Side-chain substitutions in a minibinder against a Fido domain-containing protein

The target, from a Fido domain-containing protein of Bacilli: MNEEMQPTFPDKYHLSRKESVYLLKKNIVELVYNAGKFEGLNTTLLQTEEIIKYNRANNVAVDDVLTVVNLKRGFELLLNDVQEPLLETSKRINRIVAAEDALFPGEIRTGGVEVSTIQSIYVPPMLTEDEVNNQYDEIMNQDISETEKALRLFLFISKNQIFWDGNKRTALLTANKIMFSQGLGLLSIPETKFAKFNELLSMYYNSNQSSNESKILSFMHEECIYGIRYL

The starting minibinder, 89 residues long: SELYERVKRAAPKSVLSPEEREIFDEQLEVRVNVWEDLGVDVDERELIAVVKSLLLDPDLDLAEKLARLRAFLREQVRKYLEEMDDRNQ

Here is the predicted structure of the unmutated complex.
Amino acid sequence: MNEEMQPTFPDKYHLSRKESVYLLKKNIVELVYNAGKFEGLNTTLLQTEEIIKYNRANNVAVDDVLTVVNLKRGFELLLNDVQEPLLETSKRINRIVAAEDALFPGEIRTGGVEVSTIQSIYVPPMLTEDEVNNQYDEIMNQDISETEKALRLFLFISKNQIFWDGNKRTALLTANKIMFSQGLGLLSIPETKFAKFNELLSMYYNSNQSSNESKILSFMHEECIYGIRYL
Amino acid sequence: SELYERVKRAAPKSVLSPEEREIFDEQLEVRVNVWEDLGVDVDERELIAVVKSLLLDPDLDLAEKLARLRAFLREQVRKYLEEMDDRNQ
Repeated sequence: MNEEMQPTFPDKYHLSRKESVYLLKKNIVELVYNAGKFEGLNTTLLQTEEIIKYNRANNVAVDDVLTVVNLKRGFELLLNDVQEPLLETSKRINRIVAAEDALFPGEIRTGGVEVSTIQSIYVPPMLTEDEVNNQYDEIMNQDISETEKALRLFLFISKNQIFWDGNKRTALLTANKIMFSQGLGLLSIPETKFAKFNELLSMYYNSNQSSNESKILSFMHEECIYGIRYL
Repeated sequence: SELYERVKRAAPKSVLSPEEREIFDEQLEVRVNVWEDLGVDVDERELIAVVKSLLLDPDLDLAEKLARLRAFLREQVRKYLEEMDDRNQ
């Protein structure tokens, strides 16, 4: 009997670059729509499609149009093959996706913030840029799957609120930079699963228990990763 | 974009530090790129005048300059979208 060790969160997909590009471009409307839910965006899937594909914004507030366009541009940044430290990629993502919201888009925050959760107000620590780089390196050098590295980086950026604003958007797109560049599929939290996602994320923010970390990682891994299935 | 480069060249002077000027320029570029995606027709003279005024105002810190840039550029998008809605009615 062979009981070889398996990664806790194994890579689910091994896509070529062509397949990854196809997946992104085919699904750009839904990806942007789902990411907009992090902002409480009321724009429908149809309205999102009209903005992205047809430059039409009937009955959509200007702030919502700008949020949609900025998220689209954030996803398009994944196609860029520039070789740079991953944190610099996160900063470029944040400059785009938080342009309308952040005090200083693209800058690691140097002021305090609070996060309202279901249970309480959470106050994340302030981290220096060197500390953020060290945490990025620590996550990326672990002996775990590349998919798990992406999910853990999402959680790190989100829980610590690295930037002035747009942290969940930046976390999603930073994780997807890892996923896309390595053919691992794409991370997206669909509207139908957003309530459960937020519940698990709130528990993770408010707890030092490893069981809460495992729950949100398992949920993202099992329910929120998309790829291409042949047959 | 060519518009972003023309505006940047037309407004070389600033009271901002070089690091702060880079932050301002990056946000101008992000927003000009949104205009290009949406097809907004820009009054370039007005944009240059606003950018120069912001960059040279010693009474506004970086955060205030960015907020005013954001507000101006949002209003141009709002007006454009309103015009497009009127034509479709």

The target site has a hydrophobic helical surface (V62, V65, L66, V69, I96), with basic K72, R73 and R95 and acidic D63 nearby. Target loops at N55 to A61 and A99 to E107 add exposed backbone, aromatic F104 and acidic E100 and E107. The binder meets this site with helices 2 and 4. All structures and binding effects here are computed, not measured, and may be mistaken.

1. Binder substitutions Q27Y and R74H give a variant that greatly underperforms the start in silico. On helix 2, Y27 still lies against target A99 and P105 but lacks glutamine's hydrogen bond to the target R95 backbone. On helix 4, H74 turns a salt bridge with target D63 into a hydrogen bond, and elsewhere binder R31 loses target A99. Either substitution could be responsible, and neither is kept.

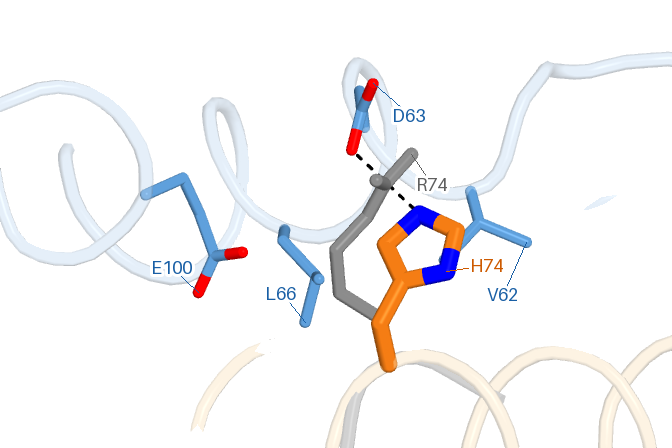
Binder R74H near target V62, D63, L66 and E100, with the old side chain gray, the new one orange and target residues blue. The close-ups each come from a single predicted structure, whose polar contacts are dashed; the discussion ignores those that don't recur across predictions.

2. With I23R and D37N, the binder underperforms the start by a wide margin in silico. R23 gains a salt bridge to target E107, but neutral N37 gives up those to target K72 and R73, hydrogen bonding to K72 instead. Binder Q27 also loses its backbone bond. Removing the charge that faces this basic patch may outweigh the gain.

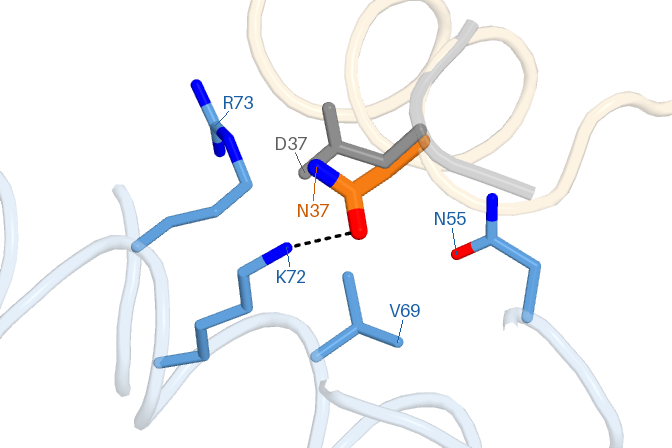
Binder D37N with target N55, V69, K72 and R73.

3. Pairing E26M with R74H yields a binder that far underperforms the start in silico. The original side chains form salt bridges with target R95 and D63, respectively, which methionine and a mostly neutral histidine are unlikely to replace. The variant cannot be placed reliably on the target, so its contacts are unknown.

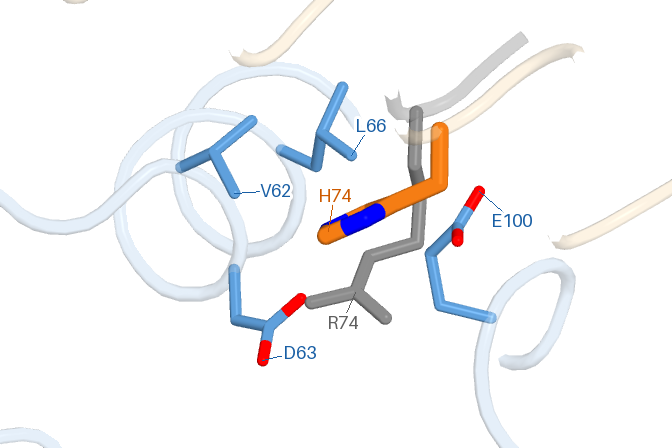
Binder R74H, laid onto the earlier design's pose, beside target V62, D63, L66 and E100.

4. The helix 4 variant V77G, R78I strongly underperforms the start in silico. I78 touches target V62 as arginine did, whereas G77 loses valine's packing against target V62 and L66. Glycine both removes hydrophobic surface and tends to loosen helices, making it the likelier cause, though it is not tested alone.

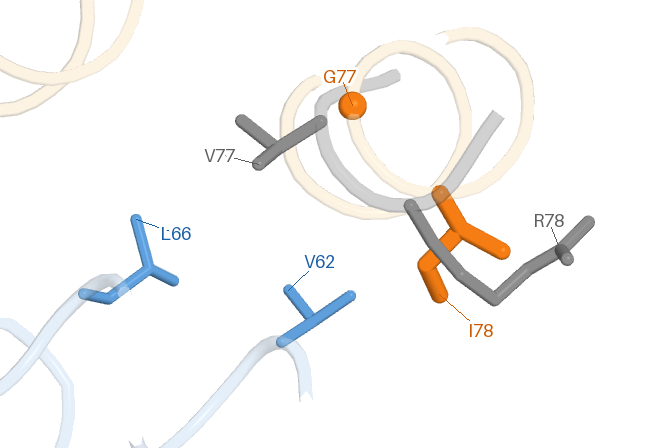
Binder V77G and R78I with target V62 and L66.

5. On its own, binder V34I underperforms the start in silico. Isoleucine keeps valine's contact with target V69 and also reaches target N70, while binder R74 loses target L66. The extra methyl group may crowd a spot that valine already fills.

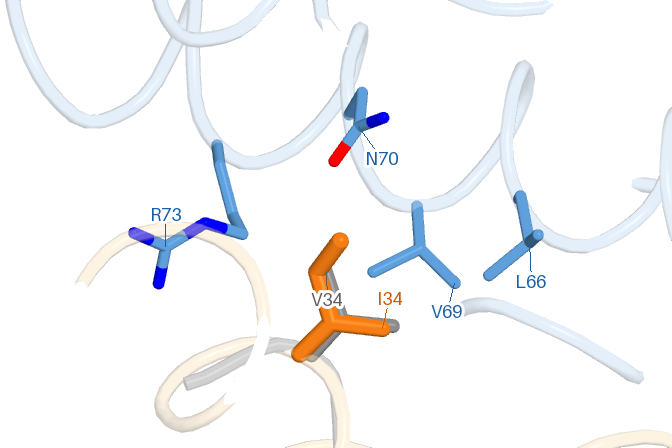
Binder V34I among target L66, V69, N70 and R73.

6. Q27E and D37E together make the binder underperform the start heavily in silico. E27 loses the bond to the target R95 backbone and only grazes target A99 and P105; unlike an amide, a carboxylate cannot donate a hydrogen bond. E37 pairs with target K72 but no longer with R73, suggesting that length matters here as well as charge.

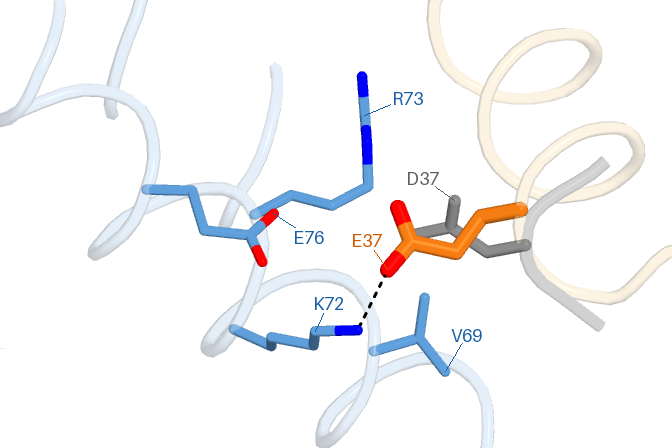
Binder D37E with target V69, K72, R73 and E76.

7. A binder carrying R70P and R74I greatly underperforms the start in silico. Originally, R70 hydrogen bonds to the backbone of target A99, E100 and A102, and R74 pairs with target D63. No dependable model of the new complex emerges, but neither replacement offers such polar chemistry, and proline probably distorts helix 4.

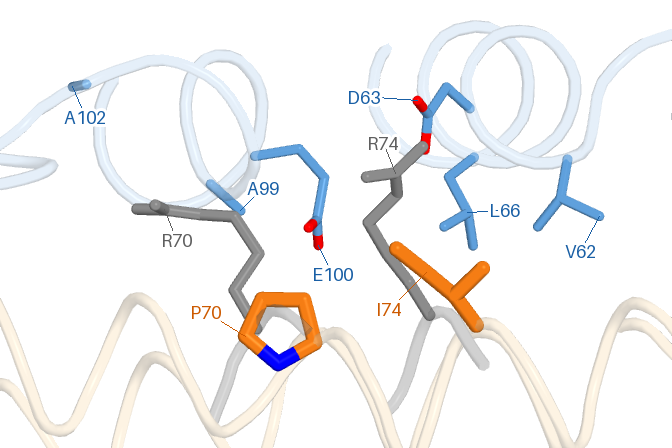
Binder R70P and R74I with target V62, D63, L66, A99, E100 and A102.

8. Combining L62G with R70H, the binder again far underperforms the start in silico. G62 gives up leucine's contact with target F104. H70 hydrogen bonds to target E100 but loses arginine's bonds to the loop backbone, presumably because it is shorter. Both changes affect the same target loop, and their effects cannot be separated.

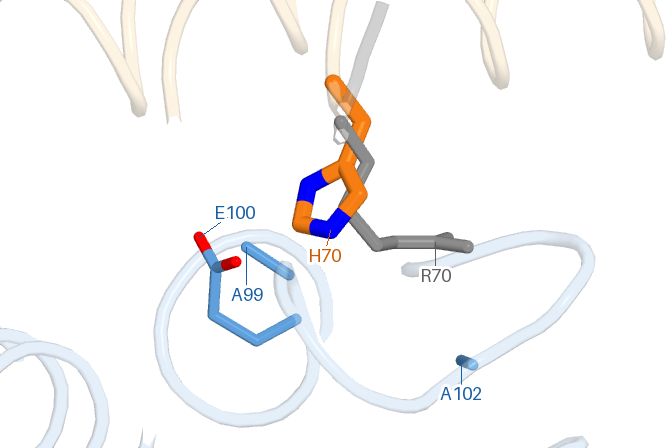
Binder R70H beside target A99, E100 and A102.

9. The single binder substitution E22R outperforms the start in silico. E22, on helix 2, has no stable target contact, whereas R22 forms a salt bridge with target E107. That attraction appears to outweigh the nearby positive charge of target R95. This variant becomes the best design so far, and R22 is carried forward.

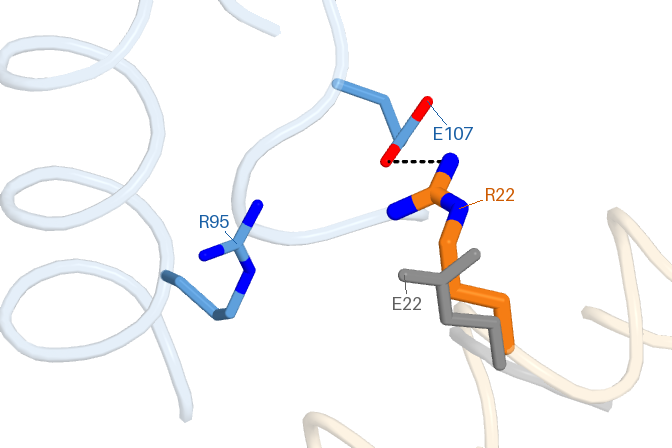
Binder E22R with target R95 and E107.

10. Adding Q27F and V34Y makes the binder underperform the best design so far by a large margin in silico. Its placement is uncertain, so only the old contacts offer clues. Phenylalanine cannot make glutamine's bond to the target R95 backbone, and tyrosine may be too bulky for valine's place against target V69.

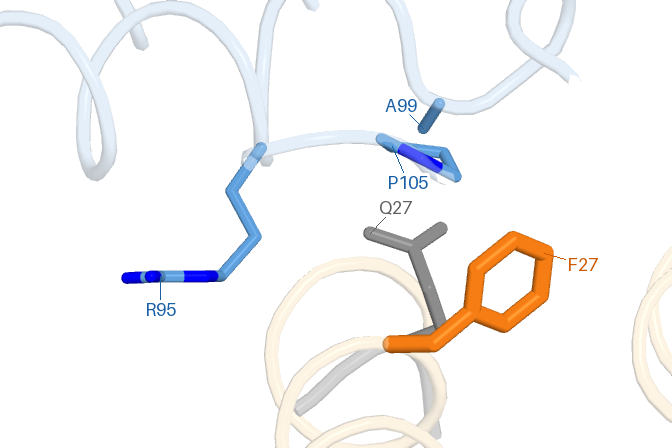
Binder Q27F, laid onto the earlier design's pose, near target R95, A99 and P105.

11. With R22K and L62K, the binder underperforms the best design so far in silico. K22 loses the salt bridge to target E107 yet stays near the like-charged target R95. K62 takes up a bridge to E107 and still touches target F104. The source of the bridge may matter, or lysine may suit the aromatic ring less well than leucine.

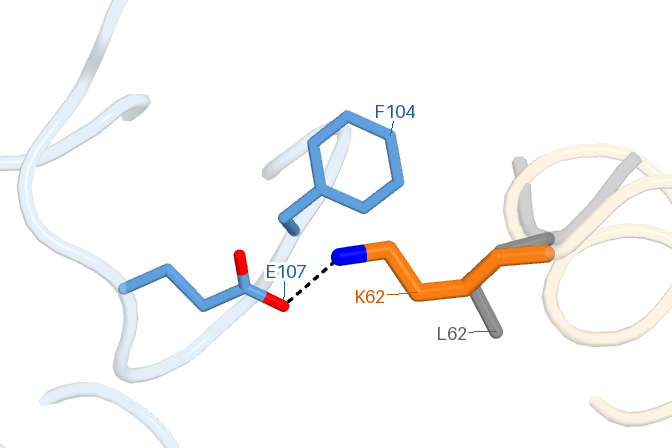
Binder L62K with target F104 and E107.

12. The helix 2 variant I23A, V30Y severely underperforms the best design so far in silico. Before the change, I23 rests against target E107 and V30 against target R95 and I96. Alanine may leave a gap and tyrosine may overfill its space, but there is no trustworthy model to check either idea.

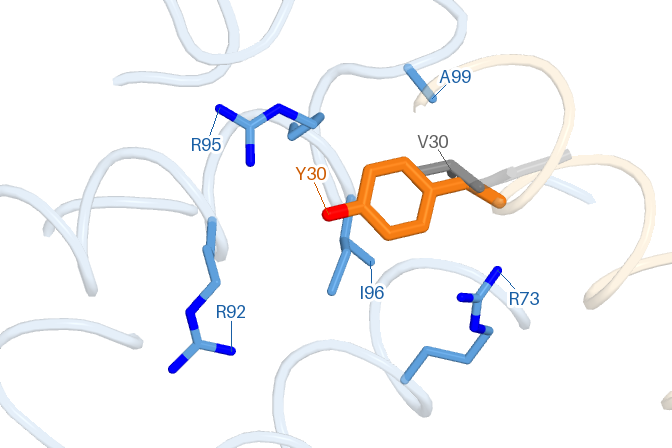
Binder V30Y among target R73, R92, R95, I96 and A99.

13. When E26L accompanies R74A, the binder greatly underperforms the best design so far in silico. These substitutions remove the charges that pair with target R95 and D63, and alanine is probably too short to cover target V62 and L66. The new arrangement is unresolved, but as in variant 3, at least one of the original residues seems important.

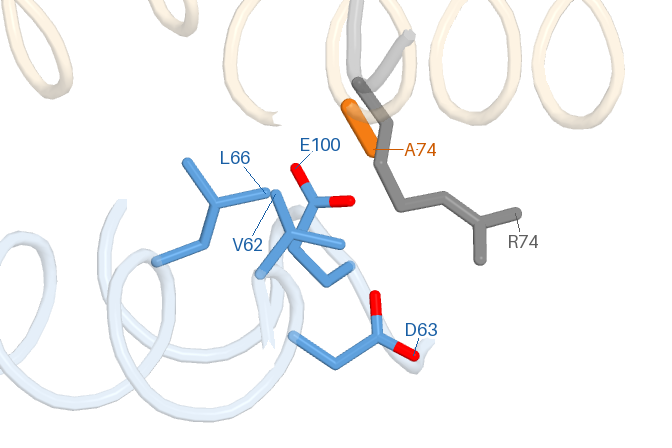
Binder R74A, laid onto the earlier design's pose, with target V62, D63, L66 and E100.

14. Binder Q27F with L81H far underperforms the best design so far in silico. F27 retains only target P105, losing A99 and the R95 backbone bond. H81 keeps target A57 and V65 but loses V62. Binder R31 also parts from target A99, and binder D37 from target K72, so the disturbance seems to spread along helix 2.

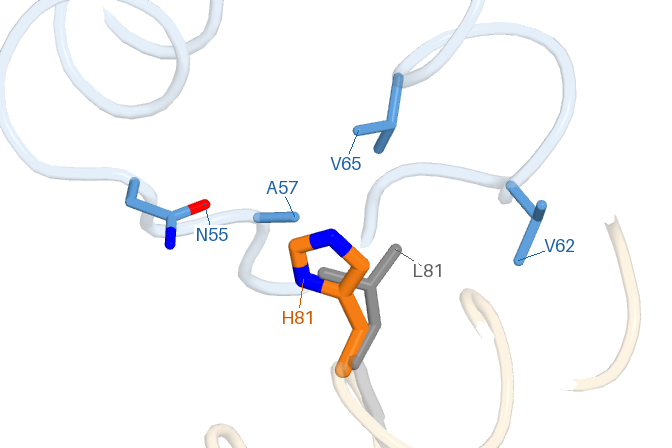
Binder L81H near target N55, A57, V62 and V65.

15. The helix 4 variant Y80W, D85A outperforms the best design so far in silico. Y80 has no lasting target contact, while the larger W80 lies against target N55 and A57. A85 drops aspartate's marginal contact with target N58, and binder M84 now meets target R56. Better coverage of this loop plausibly helps, though neither substitution is isolated. Both are carried forward with R22.

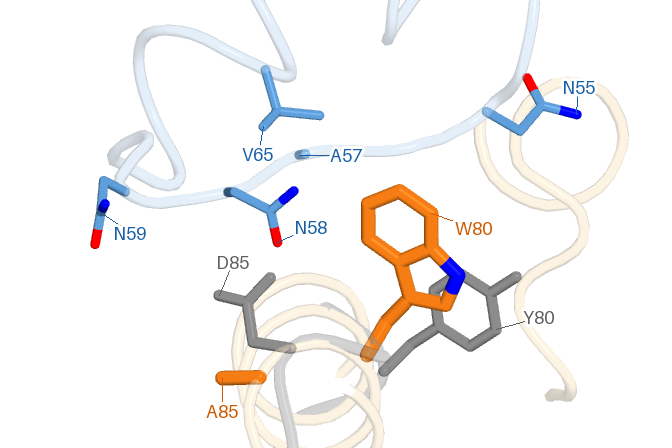
Binder Y80W and D85A with target N55, A57, N58, N59 and V65.

16. Adding R31H and L73H gives a binder that outperforms the best design so far in silico. H31 surrenders arginine's salt bridge to target E100 and its bond to the target A99 backbone. On helix 4, where leucine only brushed the target, H73 sits against target L66 and hydrogen bonds to target E100. These gains may more than offset the losses, but the credit cannot be divided. Both substitutions are kept.

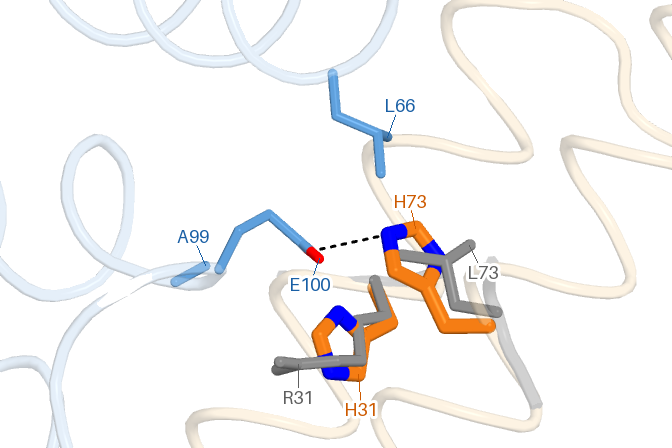
Binder L73H and R31H with target L66, A99 and E100.

The best design overall is variant 16, which carries E22R, R31H, L73H, Y80W and D85A and greatly outperforms the start in silico, with a confidently predicted interface.

Its sequence: SELYERVKRAAPKSVLSPEERRIFDEQLEVHVNVWEDLGVDVDERELIAVVKSLLLDPDLDLAEKLARLRAFHREQVRKWLEEMADRNQ

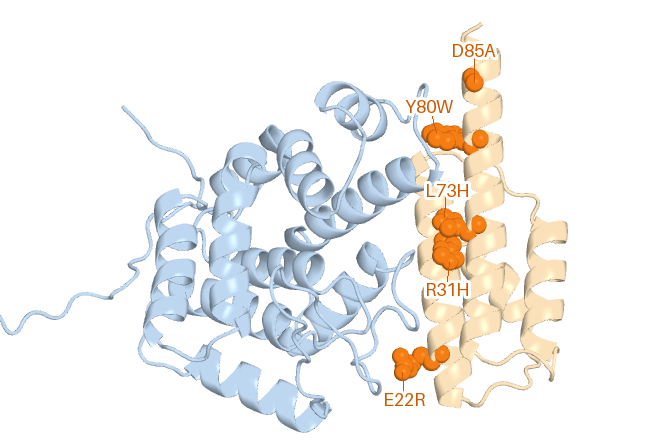
The whole final complex, with the target pale blue, the binder pale orange and side chains that differ from the start as orange spheres.

Against this target, the predictions favor a compact hydrophobic center flanked by well-placed polar groups, although most positions are tested only in pairs. On binder helix 2, they favor valines at 30 and 34, R22 facing target E107, E26 facing target R95, Q27 bonding to the backbone of that arginine, and D37 facing target K72. On binder helix 4, they favor L62 against target F104, R70 reaching the loop backbone, R74 pairing with target D63, and hydrophobic V77 and L81 around target V62. Binder H73 near target E100 and binder W80 on the target N55 loop are favored alongside H31 and A85, respectively. The predictions disfavor variants that enlarge the helix 2 valines, replace the amide at binder position 27, neutralize binder positions 26, 37, 70 or 74, or put glycine or proline on the contact face of helix 4.